# Design review: an antibody Fv against a Sphingopyxis peptidase A2 domain-containing protein

The starting design is an antibody Fv that sits across loops and strands of its target, a peptidase A2 domain-containing protein from Sphingopyxis.

Target: MPSIEGRHDGRRIVTDVAVLAAENPADLSHVIGRALIDTGATSSGVGPTIVTQLGLRSYGKRPLGSATDERMMPYYFFRLGFLGYRDANGMIETHAFPYVLGECDGFGWPMARHFDVIIGMDILGKCRFTVDLNFWSIEF

Starting design: VH: QVQLVQSGAEVKKPGASVKVSCKASGYTFTSHRMHWVRQAPGQGLEWMGEILPKIGKTNYNEKFNTRVTMTRDTSTSTVYMELSSLRSEDTAVYYCVLLMTGPPLTVESYWGQGTTVTVSS VL: DIQLTQSPSFLSASVGDRVTITCSASTSVKSVEWYQQKPGKAPKLLIYTSSNLASGVPSRFSGSGSGTEFTLTISSLQPEDFATYYCHQSSKRPWTFGQGTKLEIK

Here is the predicted structure of the unmutated complex.
């Protein structure tokens, strides 16, 4: 099982990811973004900088809810790549050689933030996500 | 180990339909588009269309317009390609094909073993 | 639709020869894939993104090109290299393939 891991500061779990457009699997062009690991999000998402840099086109709007509100948000297809992953043989890939997931979809938020990607339960719920003191890991 | 295993050979008469299956394993089925490519005897390769299994979204080559239908069953990790109103020129080997990005940022291609469809009167 | 035209369509060569196959696109594409196909078998990926060797493919295979012109080169033919070769583009739907180049032993 491919896996990634890191440390956290007790506040947020953040990691760098590669983001790729979804439509051409032979297109390896990507941008690096800062991803928030967010078990409180039901849907993953991308920020406006990622949408612009990759030229992503929305496939439509879908409802995105919070505990107190629901909004129609533009949704995009994209792919996520993870650096520093451990492959099925336990070998660590620590340089610019990301493990790229298949296509996922997520909402696009309109205003730039401190992070470029939200990784929500749509992804995390299909993984083994572990938090152990100041360490975290995701087994895909 | 990605595997694509297709249903067996079919013999059909003109005007009939054929439905070919492709059972996938060894990767996240719902997150990768499955493509269908055919090859007539002694001829080149022809893309028929694609399906994204997560939502069932399809995109067909206009050449096959209203004759092709692609579906999937996520519970069995299987995609289907149905071609209707068969003609003799539809005699070909039909492949399911996966093109994906693999580590370390490479391109990988996987093909089913092929399904021979023979259309004859 | 993006048409890919291979040259030559047929090539006869000897073991040890250097072989070059070209693929011309009707409009610019970002990259091409090259496939090898032997009789009765599915195509096998040789080159991706125009110039990168697929896993397990011998280093005698190489690819180059950009825009509308791409090449596959086999530096020293081996007996197992006699097959049909296809270029392929996935930049735009529909996906298209070259008509193929059949490489036979002289």
């Amino acid at each position: 099982m491919p896996s990634i891991e890191g440390r956290h500061d007790g506040r947020r779990i953040v990691t760098d990811v590669a983001v790729l457009a979804a439509e051409n699997p032979a297109d390896l062009s990507h941008v690096i973004g800062r991803a928030l690991i967010d078990t409180g999000a039901t849907s993953s998402g991308v920020g406006p900088t990622i949408v612009t840099q990759l030229g992503l086109r929305s496939y439509g709007k879908r409802p995105l809810g919070s505990a107190t509100d629901e909004r129609m948000m533009p949704y995009y297809f994209f792919r996520l790549g993870f650096l520093g992953y451990r492959d099925a043989n336990g070998m660590i890939e620590t340089h610019a050689f990301p493990y790229v997931l298949g296509e996922c979809d997520g909402f696009g938020w309109p205003m730039a933030r401190h992070f470029d990607v939200i990784i929500g339960m749509d992804i995390l719920g299909k993984c083994r996500f572990t938090v152990d003191l100041n360490f975290w890991s995701i087994e895909f | 180990q990605v595997q694509l295993v297709q249903s067996g050979a079919e013999v059909k008469k003109p005007g009939a339909s054929v439905k070919v299956s492709c059972k996938a394993s060894g990767y996240t089925f719902t997150s990768h588009r499955m493509h269908w490519v055919r090859q007539a005897p002694g001829q080149g390769l022809e893309w028929m269309g694609e399906i994204l299994p997560k939502i069932g979204k399809t995109n067909y080559n206009e050449k096959f317009n209203t004759r092709v239908t692609m579906t999937r069953d996520t519970s069995t990790s299987t995609v289907y390609m149905e071609l209707s109103s068969l003609r003799s020129e539809d005699t070909a080997v039909y492949y399911c094909v996966l093109l994906m990005t693999g580590p370390p940022l490479t391109v990988e291609s996987y093909w089913g073993q092929g399904t021979t469809v023979t259309v004859s009167s | 639709d993006i048409q890919l035209t291979q040259s030559p369509s047929f090539l006869s060569a000897s073991v040890g020869d250097r072989v070059t196959i070209t693929c011309s696109a009707s409009t610019s594409v970002k990259s091409v894939e090259w496939y090898q196909q032997k009789p009765g078998k599915a195509p096998k990926l040789l080159i991706y993104t125009s110039s990168n060797l697929a896993s397990g493919v011998p280093s005698r295979f190489s690819g180059s090109g950009s825009g509308t012109e791409f090449t596959l080169t086999i530096s020293s033919l081996q007996p197992e290299d006699f097959a049909t070769y296809y270029c392929h583009q996935s930049s735009k739907r529909p996906w298209t393939f070259g008509q193929g180049t059949k490489l036979e032993i002289k």

All structures and mutation effects here are computed, not measured. Numbering runs sequentially along each chain. Binder residues carry VH or VL; unprefixed residues belong to the target.

VH Ser31 and VH Arg33 hold Glu103, VH Lys54 pairs with Asp105, and VH Leu52 and VH Ile55 rest against Phe77. CDR-H3 and the light chain share the target loop from Glu23 to Leu28, where VL Ser90 hydrogen-bonds to Asn24 and VL Lys30 pairs with Asp27.

## 1. VH S31T, VH P103I, VL K30R

The predicted interface is worse than the starting design's. VH Ile103 adds Tyr85 to proline's contact with Tyr99, VH Thr31 keeps the backbone bond to Glu103, and VL Arg30 still pairs with Asp27. These contacts do not explain the decline.

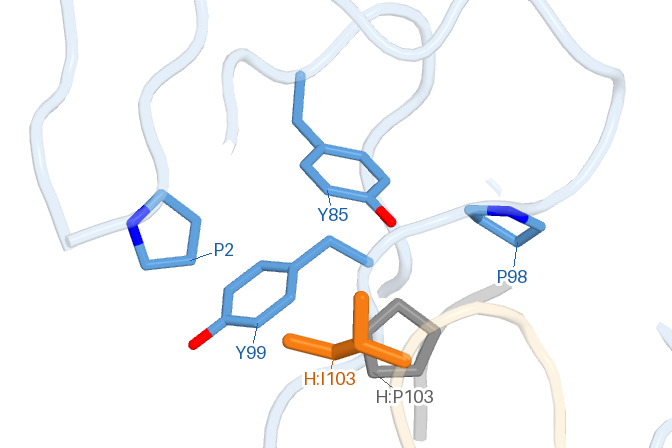
VH P103I near Tyr85 and Tyr99, with the old side chain gray, the new one orange and target residues blue. The close-ups each come from a single predicted structure, whose polar contacts are dashed; some don't hold up in repeat predictions, and the text doesn't count them.

## 2. VH R33K, VH L52Y, VH T101S

Following these mutations, the modelled complex is less stable. VH Tyr52 adds hydrogen bonds to Glu103 and Asp105, and VH Lys33 keeps the Glu103 salt bridge. VH Ser101, however, retains only Val100, giving up Pro25, Leu28 and Arg79. No single mutation can be blamed.

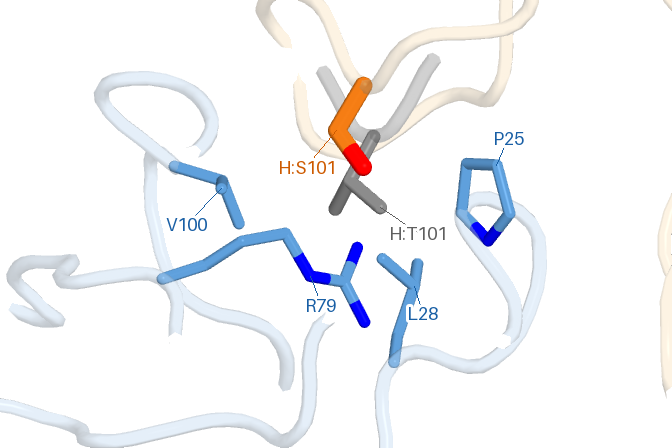
VH T101S among Pro25, Leu28, Arg79 and Val100.

## 3. VH K54S, VH M100R, VH P104L

Predicted binding stays about level. VH Ser54 loses the Asp105 salt bridge, VH Leu104 settles against Phe97, and VH Arg100, like methionine, only grazes Pro25. The changes may offset each other, or each may matter little.

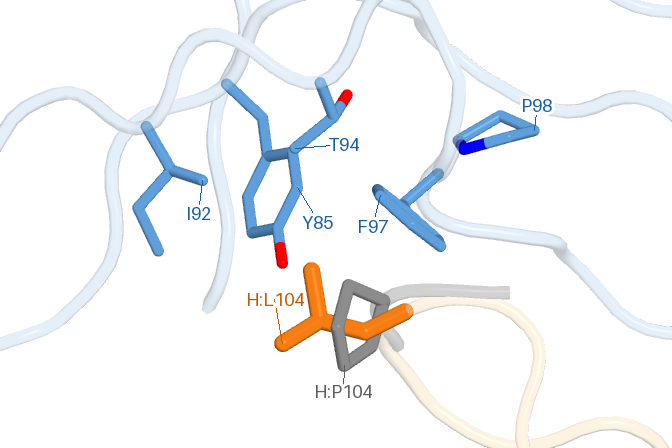
VH P104L near Phe97 and Pro98.

## 4. VH S31N, VH L99Y, VL S91T

These mutations are predicted to reduce binding. VH Asn31 and VL Thr91 repeat the old contacts. VH Tyr99 reaches Ala26 as well as Pro25, while VH Thr101 leaves Leu28. The larger ring may disturb the fit against this loop.

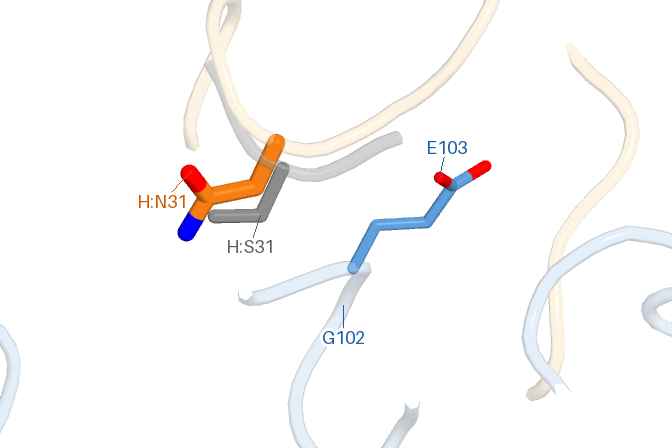
VH S31N beside Gly102 and Glu103.

## 5. VH L52K, VH P104L, VH L105E

This variant is expected to bind less strongly than the best design so far. VH Lys52 keeps Phe77, but CDR-H3 changes partners: VH Leu104 meets Glu93 and Pro98, and VH Glu105 trades Leu20 and His30 for Phe97. Both new charges lie against phenylalanines, plausibly a poor exchange for water.

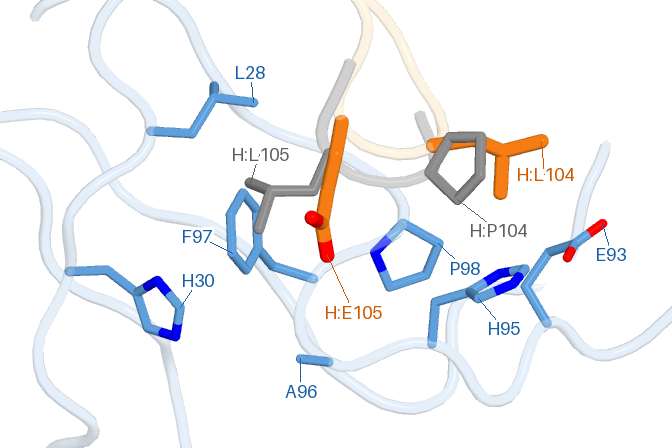
VH L105E and VH P104L near His30, Glu93, Phe97 and Pro98.

## 6. VH H32G, VL S90F, VL S91L

The computed binder becomes far less sticky toward the target. No reliable placement emerges, so the new contacts are unknown. Phenylalanine cannot make the side-chain hydrogen bond that VL Ser90 offers Asn24, and glycine removes the VH His32 ring that meets Gly102; either could contribute.

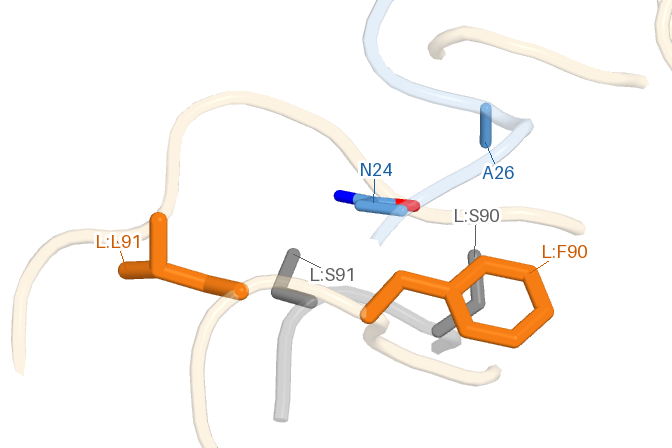
VL S90F and VL S91L with Asn24 and Ala26.

## 7. VH S31N, VH L105A, VL R93Q

The modelled interface is worse than that of the best design so far. VH Asn31 preserves its contacts, but VL Gln93 loses the bond to the Glu23 backbone. VH Ala105 swaps Leu20 and His30 for Phe97, and neighboring CDR-H3 residues leave Leu28. A looser hold on that loop is a plausible cause.

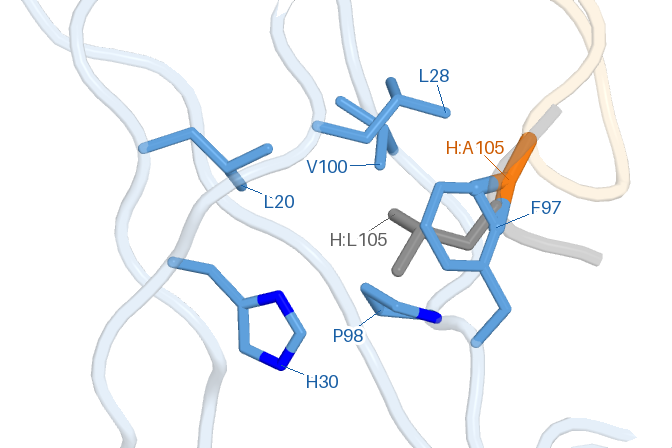
VH L105A near Leu20, Leu28, His30 and Phe97.

## 8. VH L52F, VH P103D, VH P104E

The predicted complex is about equally stable. VH Phe52 keeps Phe77 and adds Glu103. VH Asp103 loosens the Tyr99 contact, and VH Glu104 only brushes Pro98, suggesting that these two positions contribute little.

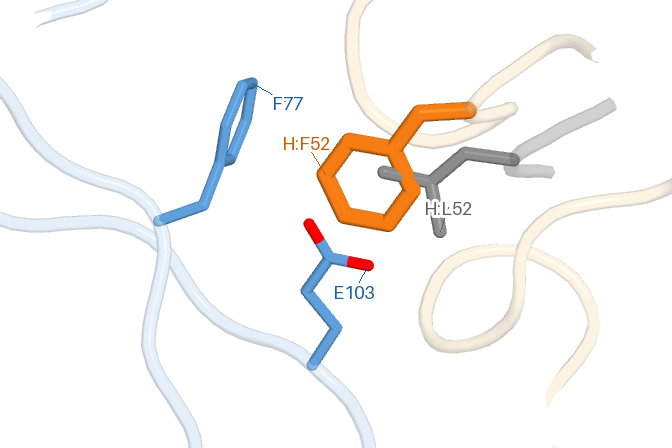
VH L52F beside Phe77 and Glu103.

## 9. VH L52Y, VH K57Y, VH T101S

Predicted binding goes up, and all three mutations carry forward. Where lysine has no lasting contact, VH Tyr57 lies against Tyr59 and Phe77. VH Tyr52 keeps Phe77, reaches Asp105 and hydrogen-bonds to the Glu103 backbone. VH Ser101 holds Pro25 and Val100 but releases Leu28 and Arg79.

Variant 2 shares two of these mutations, so the difference lies in adding VH Tyr57, keeping VH Arg33, or both. An aromatic ring plausibly suits this aromatic patch better than a flexible, charged lysine.

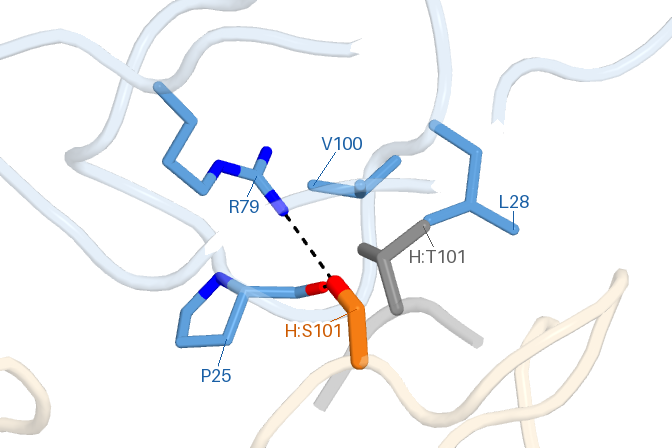
VH T101S with Pro25, Leu28, Arg79 and Val100.

## 10. VH L99V, VL T49I, VL S90T

The prediction is enhanced binding, and these mutations also carry forward. VL Ile49 exchanges a hydrogen bond to the Ala26 backbone for nonpolar contact with Ala26 and Leu28. VH Val99 keeps Pro25, now joined by VL Trp95, and the VL Thr90 hydroxyl preserves the Asn24 bond. Together they may enclose the loop more snugly.

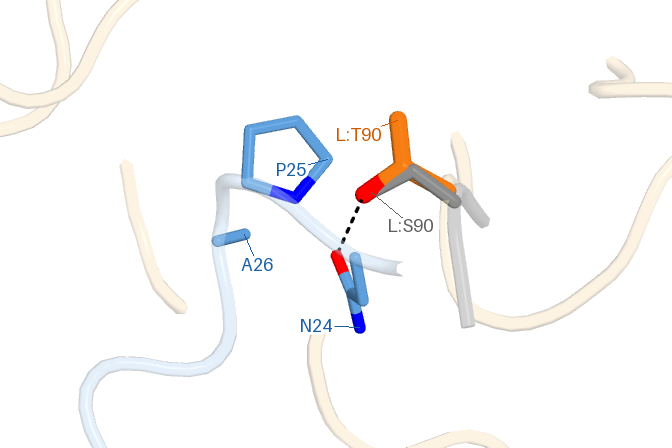
VL S90T beside Asn24, Pro25 and Ala26.

## 11. VH K54R, VH P104Y, VL T90E

This variant is expected to bind far less strongly than the best design so far. VH Arg54 loses lysine's salt bridges to Asp105 and Asp122, VH Tyr104 reaches Glu93 and His95, and VH Tyr57 leaves Tyr59. VL Glu90 still forms hydrogen bonds, but fitting a longer, charged side chain against Asn24 and Ala26 may be costly.

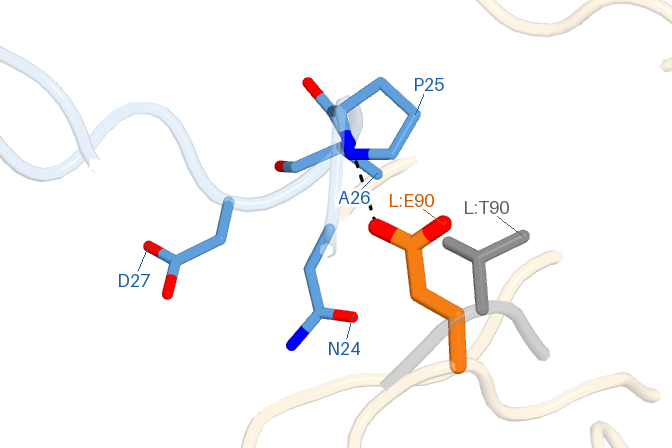
VL T90E beside the target loop from Asn24 to Asp27.

## 12. VH R33Y, VL S31L, VL R93H

These mutations leave the modelled binder much less sticky, with no dependable pose. Tyrosine cannot replace the salt bridge from VH Arg33 to Glu103, and histidine may not reach Glu23 as VL Arg93 does. VL Leu31 adds bulk where serine skims Ala26. Their shares in the loss are unknown.

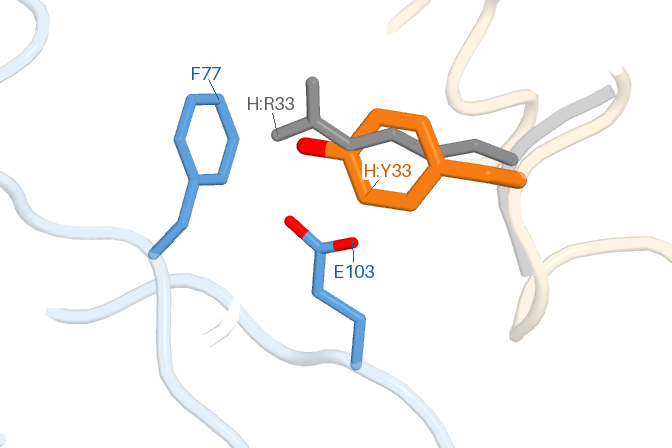
VH R33Y laid onto the earlier design's pose, with Phe77 and Glu103.

## 13. VH S101W, VL T90P, VL R93N

The computed interface is far worse. VH Trp101 gains Leu28 but loses the bond to the Pro25 backbone, VL Pro90 touches Asn24 without a hydrogen bond, and VL Asn93 lets go of Glu23. Added bulk apparently cannot replace polar anchoring on this loop.

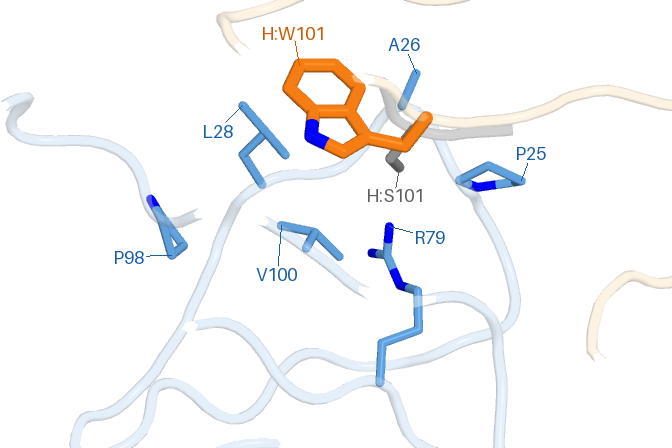
VH S101W among Pro25, Leu28, Arg79 and Val100.

## 14. VH Y52D, VH Y57D, VL S31T

The predicted complex is much less stable. VH Asp57 abandons Tyr59 and Phe77, while VH Asp52 brings negative charge close to Glu103. VL Thr31 loses only a marginal contact. Lost aromatic packing and charge repulsion are the likely causes.

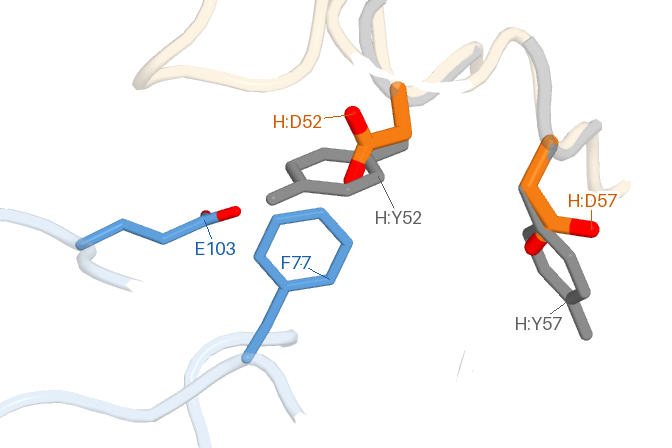
VH Y52D and VH Y57D near Phe77 and Glu103, with the old binder laid onto the new pose.

## 15. VH Y52L, VH K54S, VH S101T

Modelled binding stays roughly put, and the variant is not kept. VH Leu52 loses the bond to the Glu103 backbone and VH Ser54 loses both salt bridges, while VH Thr101 regains Arg79. Undoing two mutations from variant 9 without evident cost points to the retained VH Tyr57, though it does not isolate it.

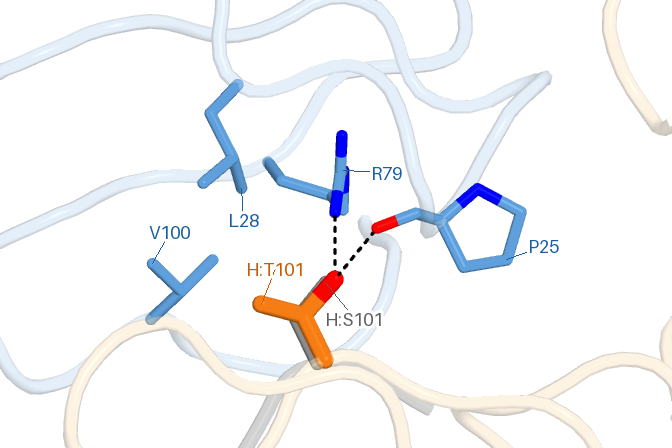
VH S101T with Pro25, Leu28, Arg79 and Val100.

## 16. VH T30I, VL K30E, VL T90K

The prediction is reduced binding. VL Glu30 replaces the Asp27 salt bridge with a probably repulsive pairing of like charges. VH Ile30 and VL Lys90 also give up threonine's hydrogen bonds, to Lys126 and Asn24 respectively.

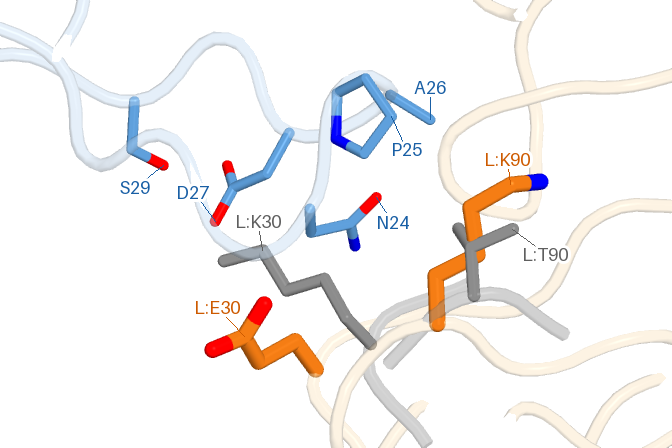
VL K30E and VL T90K near Asn24 and Asp27.

## 17. VH I55T, VH L105M, VL S31R

This variant is expected to bind far less strongly than the best design so far. VH Thr55 loses isoleucine's packing against Tyr59 and Phe77, and VH Met105 keeps Phe97 but leaves Leu28. VL Arg31 gains an Asp27 salt bridge, which seemingly cannot offset the lost nonpolar contact.

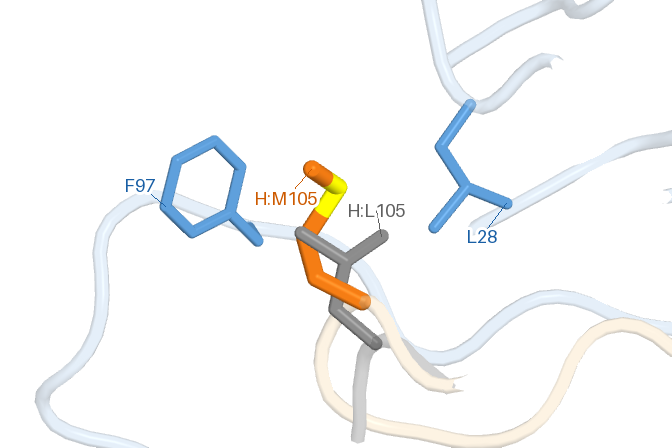
VH L105M with Leu28 and Phe97.

## The resulting design

The best design overall is variant 10, which has a confidently predicted interface and is expected to bind better than the start. It carries VH L52Y, K57Y, L99V and T101S, with VL T49I and S90T.

Final design: VH: QVQLVQSGAEVKKPGASVKVSCKASGYTFTSHRMHWVRQAPGQGLEWMGEIYPKIGYTNYNEKFNTRVTMTRDTSTSTVYMELSSLRSEDTAVYYCVLVMSGPPLTVESYWGQGTTVTVSS VL: DIQLTQSPSFLSASVGDRVTITCSASTSVKSVEWYQQKPGKAPKLLIYISSNLASGVPSRFSGSGSGTEFTLTISSLQPEDFATYYCHQTSKRPWTFGQGTKLEIK

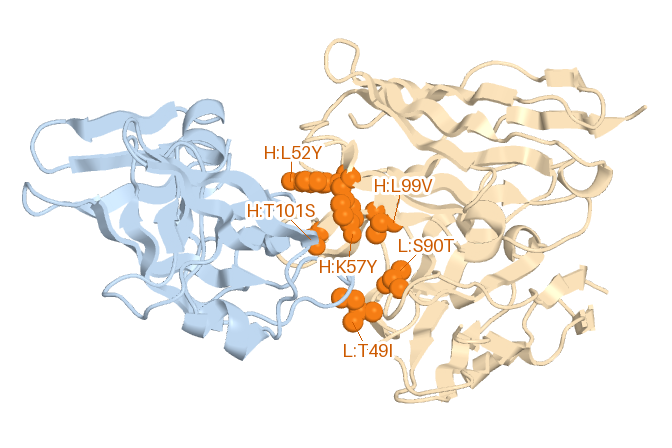
The whole final complex, with the target pale blue, the binder pale orange and side chains that differ from the start as orange spheres.

## What this target wants

Because mutations come in groups, preferences at single positions are inferences. On the strands, the predictions favor covering Tyr59 and Phe77 with aromatic or nonpolar side chains, notably VH Tyr57 and VH Ile55, while VH Arg33 pairs with Glu103. VH position 52 appears to accept tyrosine, phenylalanine or leucine, and the VH Lys54 salt bridges seem dispensable.

On the loop from Glu23 to Leu28, they favor serine or threonine at VL 90 and VH 101, bonding to Asn24 and the Pro25 backbone. Around these, they favor basic VL Lys30 and VL Arg93 at Asp27 and Glu23, and aliphatic packing from VH Val99, VH Leu105 and VL Ile49.

The predictions disfavor acids at VH 52, VH 57 and VL 30, bulky replacements at VL 90 and VH 101, and extra contacts gained at the expense of these anchors.